Redesigning a minibinder against a four-helix bundle copper-binding protein

A surface methionine lies at the heart of the site on this target, a four-helix bundle copper-binding protein from Pseudomonadota. Leucines and isoleucines sit beside it, with polar and charged residues around them.

Target sequence: MSQSSHSEHATQTCIDACNLCHQICLHTAMTHCIETSGKHVKAKHLRLMINCAEICQTTGNFQLTGSHFLPRLYELCAEICEACAAECDEIGDMNDCAVACQKCADRCRQMLGAQQ

Starting minibinder, 92 residues: SAMRQILRNDYENAQRAYQGLRRLRDRFLEAGVSEEDHAEAIRLLERFQRRFEELSRQPDPSPEALAEAQRRFQEAKRAMRRLLRIFLRYLD

Co-folded model of the target and the binder:
């Protein structure tokens, strides 16, 4: 059985997932979504991608500063990331973004469960 | 420190935004972004990137220097948000 602290490791894993999700969402929005808009990507999809990038960055930053508001952020971030992952799957051709968003959501929900 | 890590994350994000903004210049202009607004967003991103690179060479940058670099990033971010709002209206 592992004897290492899961809380410190779990937090760093969540921070890493938030940062990766932010980077991939921003990259996808600024490149793929802009390039293919009007064919596969509509304004609502681009808006969701931008919102996801913002919430992931905020959640990552709040974890780095140890914010007491994290439970509310984890819940919101997970919901937005799940919506973003679903939209990426529906659009198609966005597997990296869908995977990163779902991983970020899973990690945020794990952080919520650990605090309960 | 947490503030230095936040600034490093900002730098990596700025690099990705910069690459996208440069590569897709014509798409932004097609959407109604002026050449001046596009160039300004590029300038602000470069200005932040240069400042971060200067500070990363210092072993212990002052809190004032870190705060100033963060303000440059916030200016770049506001400029980028303006461009994205124009693009969203174009898609609507």
């Amino acid at each position: 059985m592992s004897q290492s602290s899961h809380s410190e490791h779990a937090t760093q894993t969540c921070i890493d997932a938030c940062n990766l999700c932010h980077q991939i969402c921003l990259h996808t929005a600024m490149t793929h979504c802009i390039e293919t808009s009007g064919k596969h990507v509509k304004a609502k999809h681009l808006r969701l991608m931008i919102n996801c990038a913002e919430i992931c960055q905020t959640t990552g930053n709040f974890q780095l500063t140890g914010s007491h508001f994290l439970p509310r952020l984890y819940e919101l971030c997970a919901e937005i990331c799940e919506a973003c992952a679903a939209e990426c799957d529906e659009i198609g051709d966005m597997n990296d973004c869908a995977v990163a968003c779902q991983k970020c959501a899973d990690r945020c929900r794990q952080m919520l469960g650990a605090q309960q | 420190s947490a503030m230095r890590q936040i600034l490093r994350n900002d730098y990596e994000n700025a690099q990705r935004a910069y690459q996208g903004l440069r590569r897709l210049r014509d798409r932004f202009l097609e959407a109604g972004v002026s050449e001046e607004d596009h160039a300004e967003a590029i300038r602000l991103l470069e200005r932040f990137q240069r400042r971060f690179e200067e500070l990363s060479r210092q072993p212990d940058p002052s809190p004032e220097a870190l705060a100033e670099a963060q303000r440059r990033f916030q200016e770049a971010k506001r400029a980028m948000r303006r461009l994205l709002r124009i693009f969203l209206r174009y898609l609507d």

Structures and binding effects alike come from a computer model, and nothing is measured. The binder lays helices 1 and 3 across that methionine, M30, and its neighbours. Each round changes binder residues in the best design so far, and the partners they touch belong to the target.

Round 1 makes M80Q in helix 3, where the methionine rests against target M30. Predicted affinity is essentially unchanged, and M80 stays. The glutamine only grazes M30, which suggests that this nonpolar contact is dispensable.

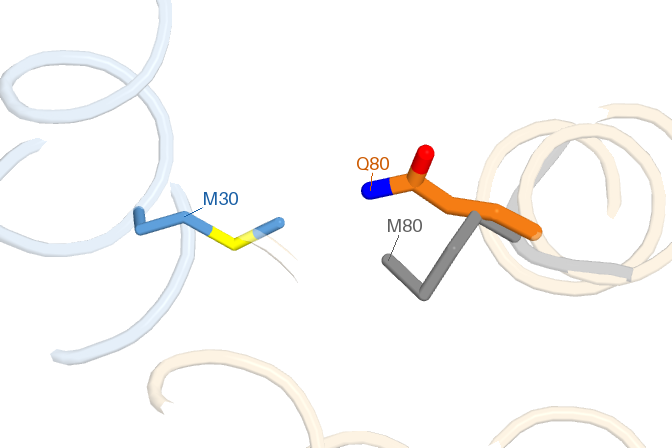
M80Q beside target M30, with the old side chain gray, the new one orange and target residues blue. Each close-up shows one of several predicted models, with close polar atoms joined by dashes; the discussion ignores those that don't recur across predictions.

Round 2 pairs G20F and L24H in helix 1. G20 hardly reaches target M30, while L24 lies against I34 and E35. The design scores about the same, and neither change is kept. F20 covers M30 and I34, and H24 adds a hydrogen bond to E35. Binder D10, E12 and R27 lose hydrogen bonds, perhaps offsetting the gains.

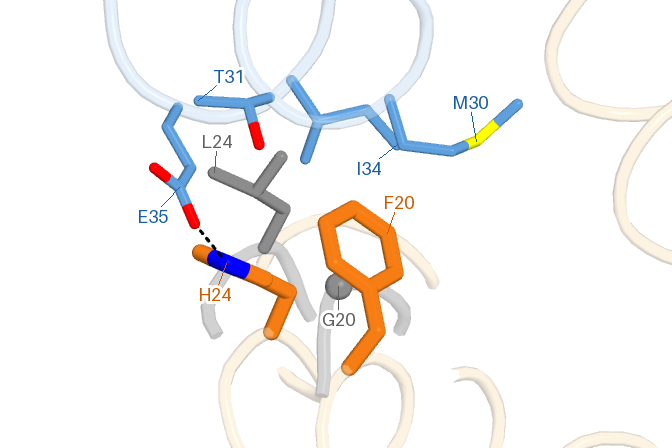
G20F and L24H with target M30, T31, I34 and E35.

Round 3 tries R16I in helix 1, replacing an arginine that leans on target Q23. The result is a far better predicted binder, and I16 is carried forward. Isoleucine touches L26 and H27 as well as Q23. A compact, uncharged side chain probably fits this stretch of target helix more easily than a long, charged one.

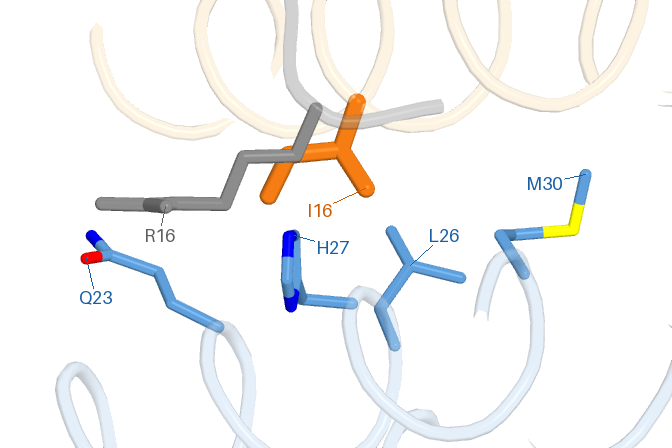
R16I with target Q23, L26, H27 and M30.

Round 4 combines E12L and I16S in helix 1. E12 hydrogen-bonds to target Q23, and I16 contacts Q23, L26 and H27. Predicted affinity holds level, and the pair is set aside. L12 lies against Q23, while S16 touches only H27. Unless L12 is compensating, the earlier gain may owe more to removing arginine than to adding nonpolar contact.

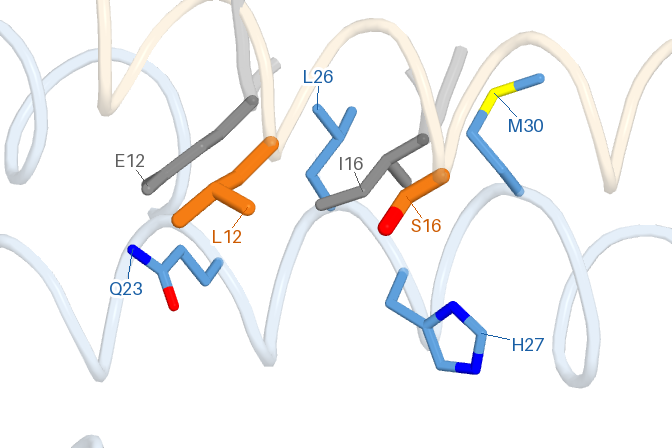
E12L and I16S with target Q23, L26, H27 and M30.

Round 5 makes I6L in helix 1 and L88F in helix 3. I6 touches target N61, and L88 sits among A43, L46 and R47. The pair is far inferior by the score and is dropped. L6 adds L64, while F88 trades A43 for I50, and binder K77 loses its hydrogen bond to target Q57. The ring may displace helix 3, though either change could be responsible.

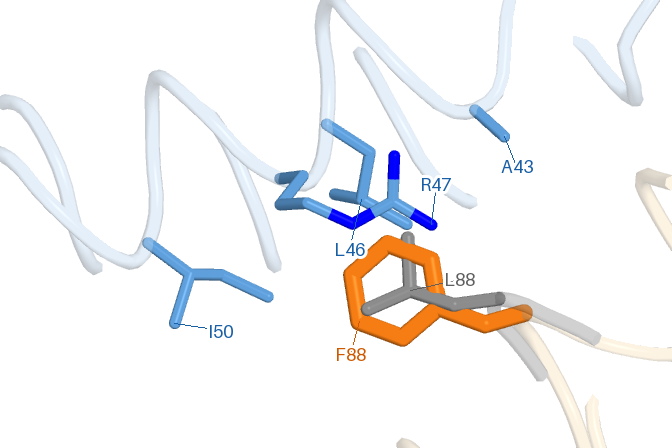
L88F with target A43, L46, R47 and I50.

Round 6 tests I16F at the isoleucine facing target Q23, L26 and H27. Predicted affinity is lower, so I16 remains. Phenylalanine keeps only Q23, and binder N13 loses touch with target L26. The ring seems too bulky to settle here.

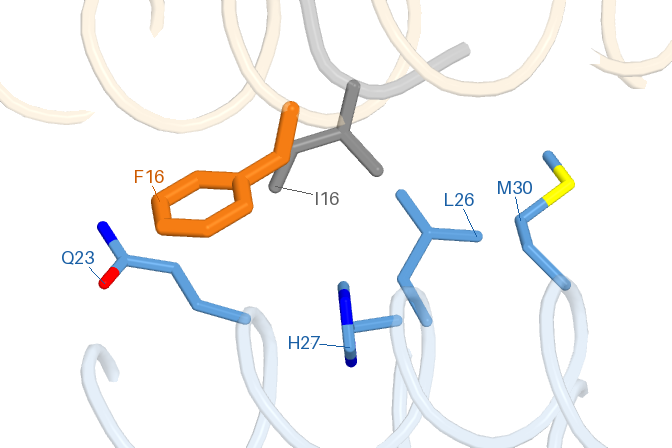
I16F with target Q23, L26, H27 and M30.

Round 7 introduces F87W in helix 3, where phenylalanine meets target I34, S37 and L46. This is a poorer predicted binder and is not kept. Tryptophan holds I34 and L46 but loses S37, and a hydrogen bond from binder R27 shifts from the backbone of S37 to that of E35. The larger ring may crowd the start of the target's loop.

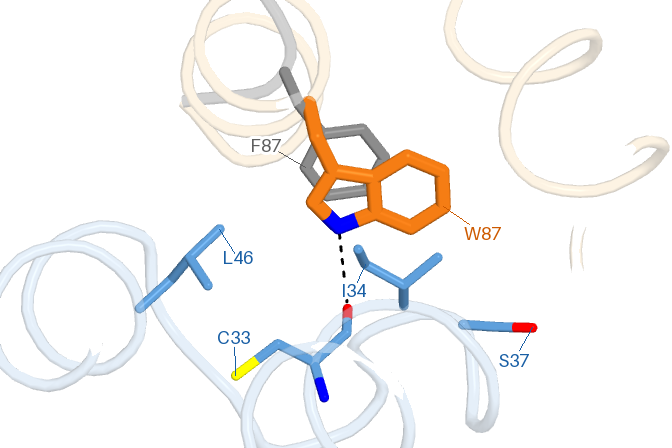
F87W with target C33, I34, S37 and L46.

Round 8 makes F28Y in helix 1, at a ring lying on target M30 and I34. The score barely moves, and F28 stays. Tyrosine touches only I34, so the contact with M30 appears to matter little.

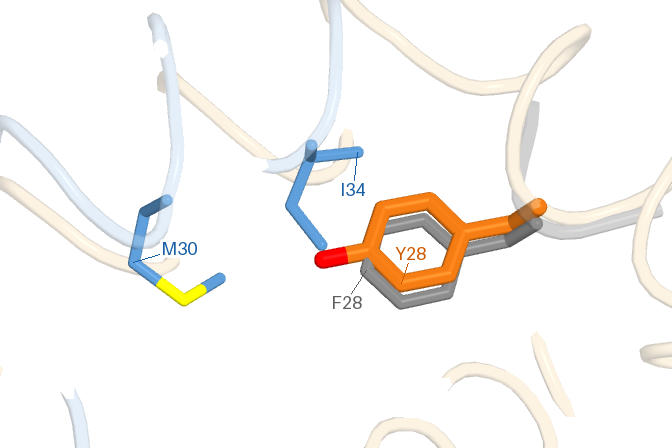
F28Y with target M30 and I34.

Round 9 tries D92L at the binder's tail, where aspartate forms a salt bridge with target R47. Predicted affinity is similar, and D92 is retained. Leucine rests on A43 instead. A salt bridge at a chain end may be worth little, or the new contact may make up for it.

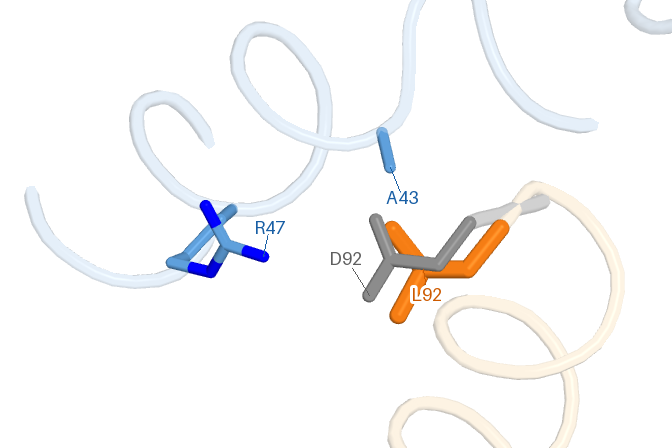
D92L with target A43 and R47.

Round 10 joins R27Q in helix 1 with L88M. R27 hydrogen-bonds to target S37 and the backbones of I34 and S37, while L88 contacts A43, L46 and R47. The result is a comparable predicted binder and is not adopted. Q27 lies along I34 and E35, bonding to the E35 backbone, and M88 keeps L46 and R47. Each plausibly preserves enough of the old chemistry.

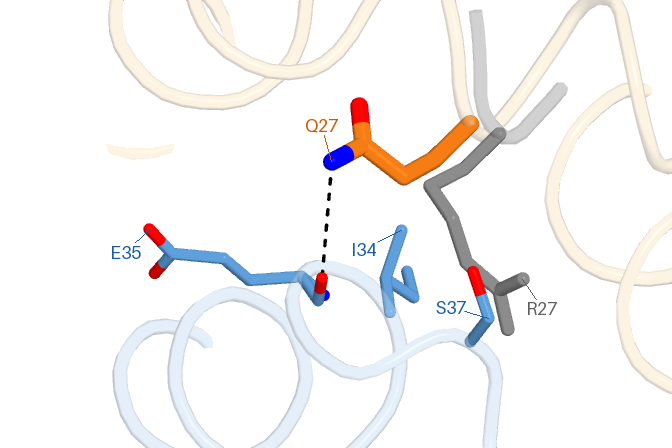
R27Q with target I34, E35 and S37.

Round 11 makes L88T and L91Q near the end of helix 3. L88 covers target A43, L46 and R47, and L91 touches S37 and A43. Predicted affinity is far lower, and both leucines stay. The model cannot place this binder reliably, so its contacts are unknown. Making both side chains polar may remove a hydrophobic anchor.

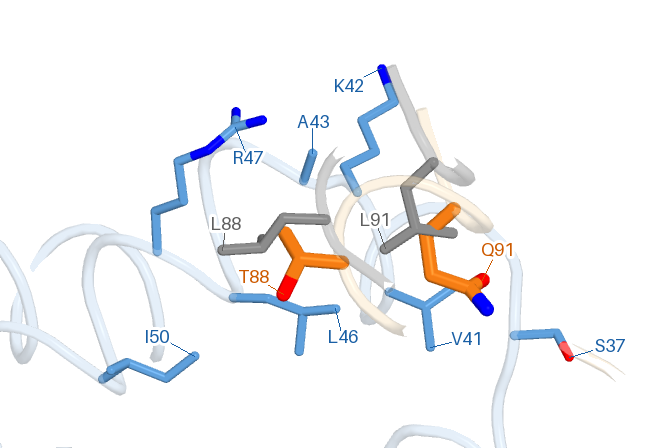
L88T and L91Q with target residues including S37, A43, L46 and R47.

Round 12 combines Q19E and R27K in helix 1. Q19 has no consistent partner, while R27 bonds to target I34 and S37. The pair is superior by the score, and both changes go forward. K27 rests on E35 and hydrogen-bonds to its backbone and to S37, while E19 finds no lasting contact. Lysine may suit the exposed carbonyls at this helix end, although a charge effect from E19 is also possible.

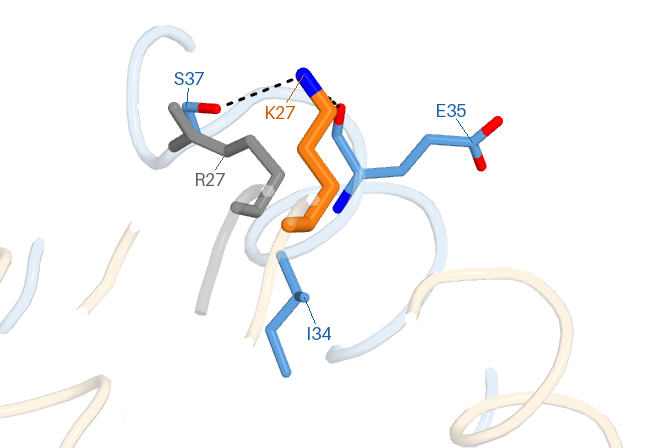
R27K with target I34, E35 and S37.

Round 13 pairs I6F with K27Y. I6 contacts target N61 and L64, and K27 bonds to S37 and the E35 backbone. This is a much poorer predicted binder and is discarded. F6 additionally reaches T65, while Y27 lies on I34 and E35 without the hydrogen bonds. Their loss, or extra bulk at either position, could explain the drop.

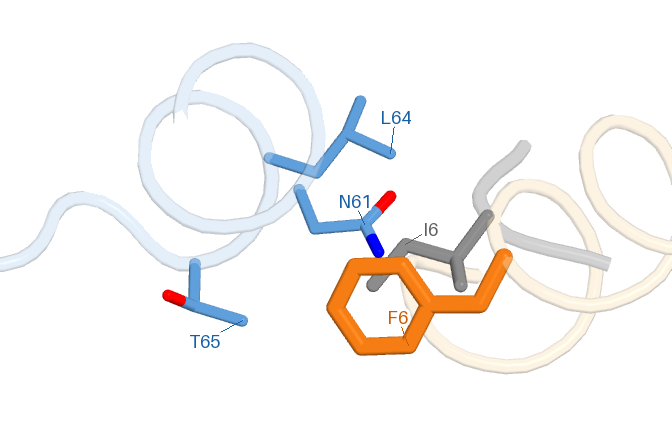
I6F with target N61, L64 and T65.

Round 14 tests L84F in helix 3, where leucine touches target I50. Predicted affinity is higher, and F84 joins the best design so far. The ring spans L26, I34 and I50, apparently filling nonpolar space between the target's helices that leucine leaves open in this design.

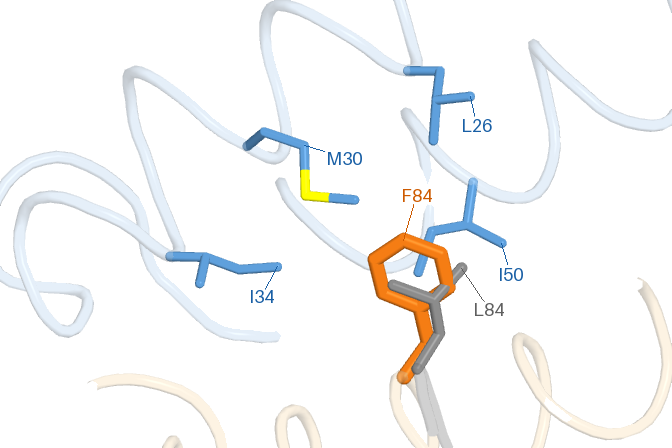
L84F with target L26, M30, I34 and I50.

Round 15 makes N13Y and L24H in helix 1. N13 hydrogen-bonds to target H22, and L24 contacts M30, I34 and E35. The design is about level by the score, so neither is kept. Y13 lies against H22 and L26 without that bond, H24 gives up M30, and binder R23 loses its salt bridge to target E35. Added contacts, including those of binder E12 and F87, may balance the losses.

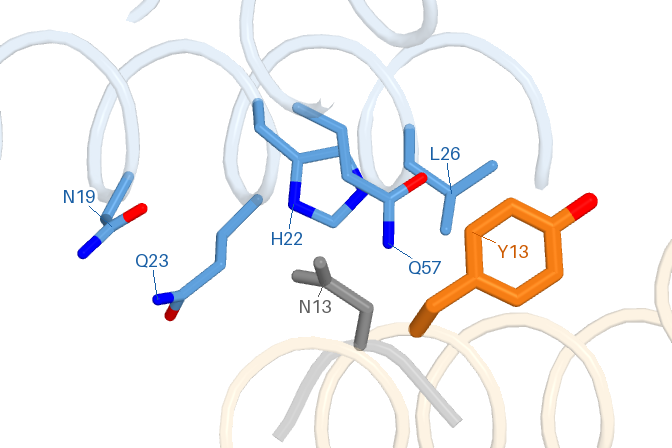
N13Y with target N19, H22, Q23, L26 and Q57.

Round 16 combines L24N and L88I. L24 meets target M30, I34 and E35, and L88 meets A43, L46 and R47. The pair gives a better predicted binder and is carried forward. N24 hydrogen-bonds to E35 and the M30 backbone while still touching I34, and I88 holds L46 and R47. Binder L21 and M80 also come against target M30. The short amide may let the helices sit closer, but its share cannot be separated from that of I88.

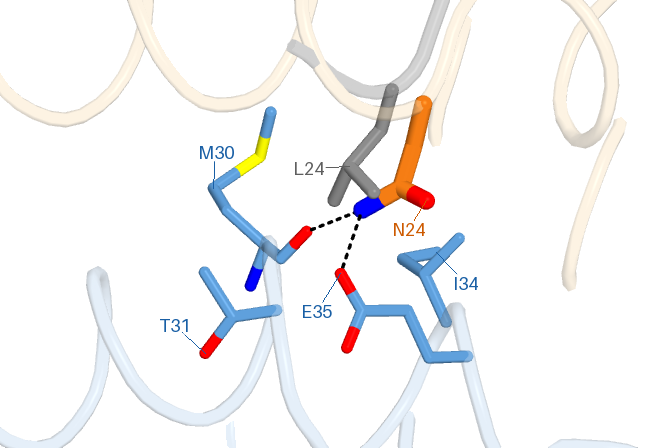
L24N with target M30, T31, I34 and E35.

Round 17 applies I16F to this newer design, where I16 still contacts target Q23, L26 and H27. Predicted affinity is much lower, and isoleucine stays. The ring touches Q23 and H27 but misses L26. Serine also misses L26 in round 4 without a net cost, so bulk is the likelier problem.

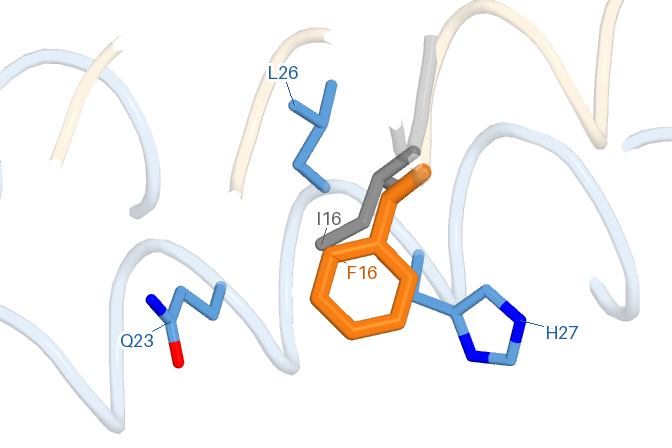
I16F with target Q23, L26 and H27.

Round 18 makes F84L, at a ring now resting on target M30 and I50. There is no clear difference in predicted affinity, and F84 stays. Leucine touches only I50. The ring's earlier advantage may depend on its surroundings, since binder L21 and M80 now help to cover target M30.

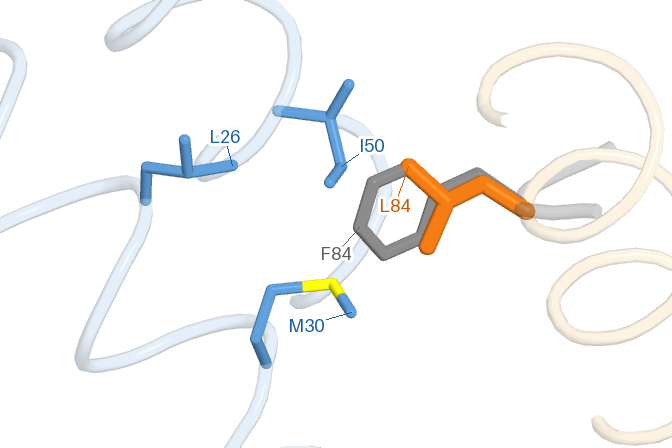
F84L with target L26, M30 and I50.

The best design overall comes from round 16 and carries R16I, Q19E, L24N, R27K, L84F and L88I. It is a far better predicted binder than the start, and its interface is modelled with confidence.

Final sequence: SAMRQILRNDYENAQIAYEGLRRNRDKFLEAGVSEEDHAEAIRLLERFQRRFEELSRQPDPSPEALAEAQRRFQEAKRAMRRLFRIFIRYLD

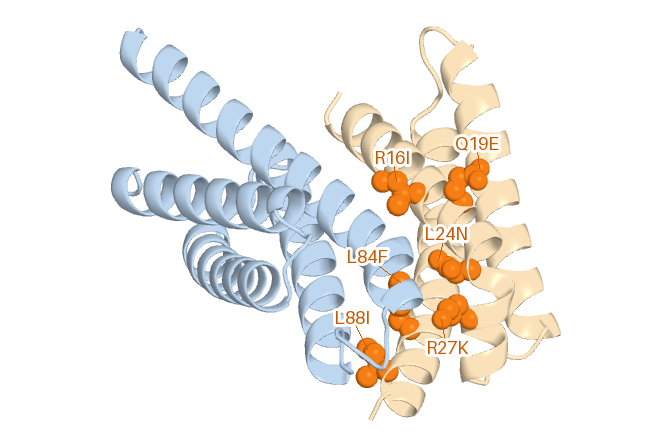
The final complex, with the target pale blue, the binder pale orange and side chains that differ from the start as orange spheres.

The predictions favor a compact, uncharged side chain at binder position 16, facing target Q23, L26 and H27. Isoleucine in place of arginine gives the largest gain, and phenylalanine scores poorly both times. Along helix 3 they favor nonpolar cover for target M30, I34, L46 and I50: phenylalanine at 84 (or leucine in the final setting), phenylalanine over tryptophan at 87, and a nonpolar, nonaromatic residue at 88, with leucine at 91 beside target A43.

Near target E35 and S37, they favor hydrogen-bond donors, asparagine at binder position 24 and lysine at 27, though each arrives with a second change. The combinations they disfavor are polar residues at both 88 and 91, rings at both 6 and 27, and I6L with L88F. Extra contact from a larger side chain does not reliably raise predicted affinity, so bulk is best reserved for places with room for it.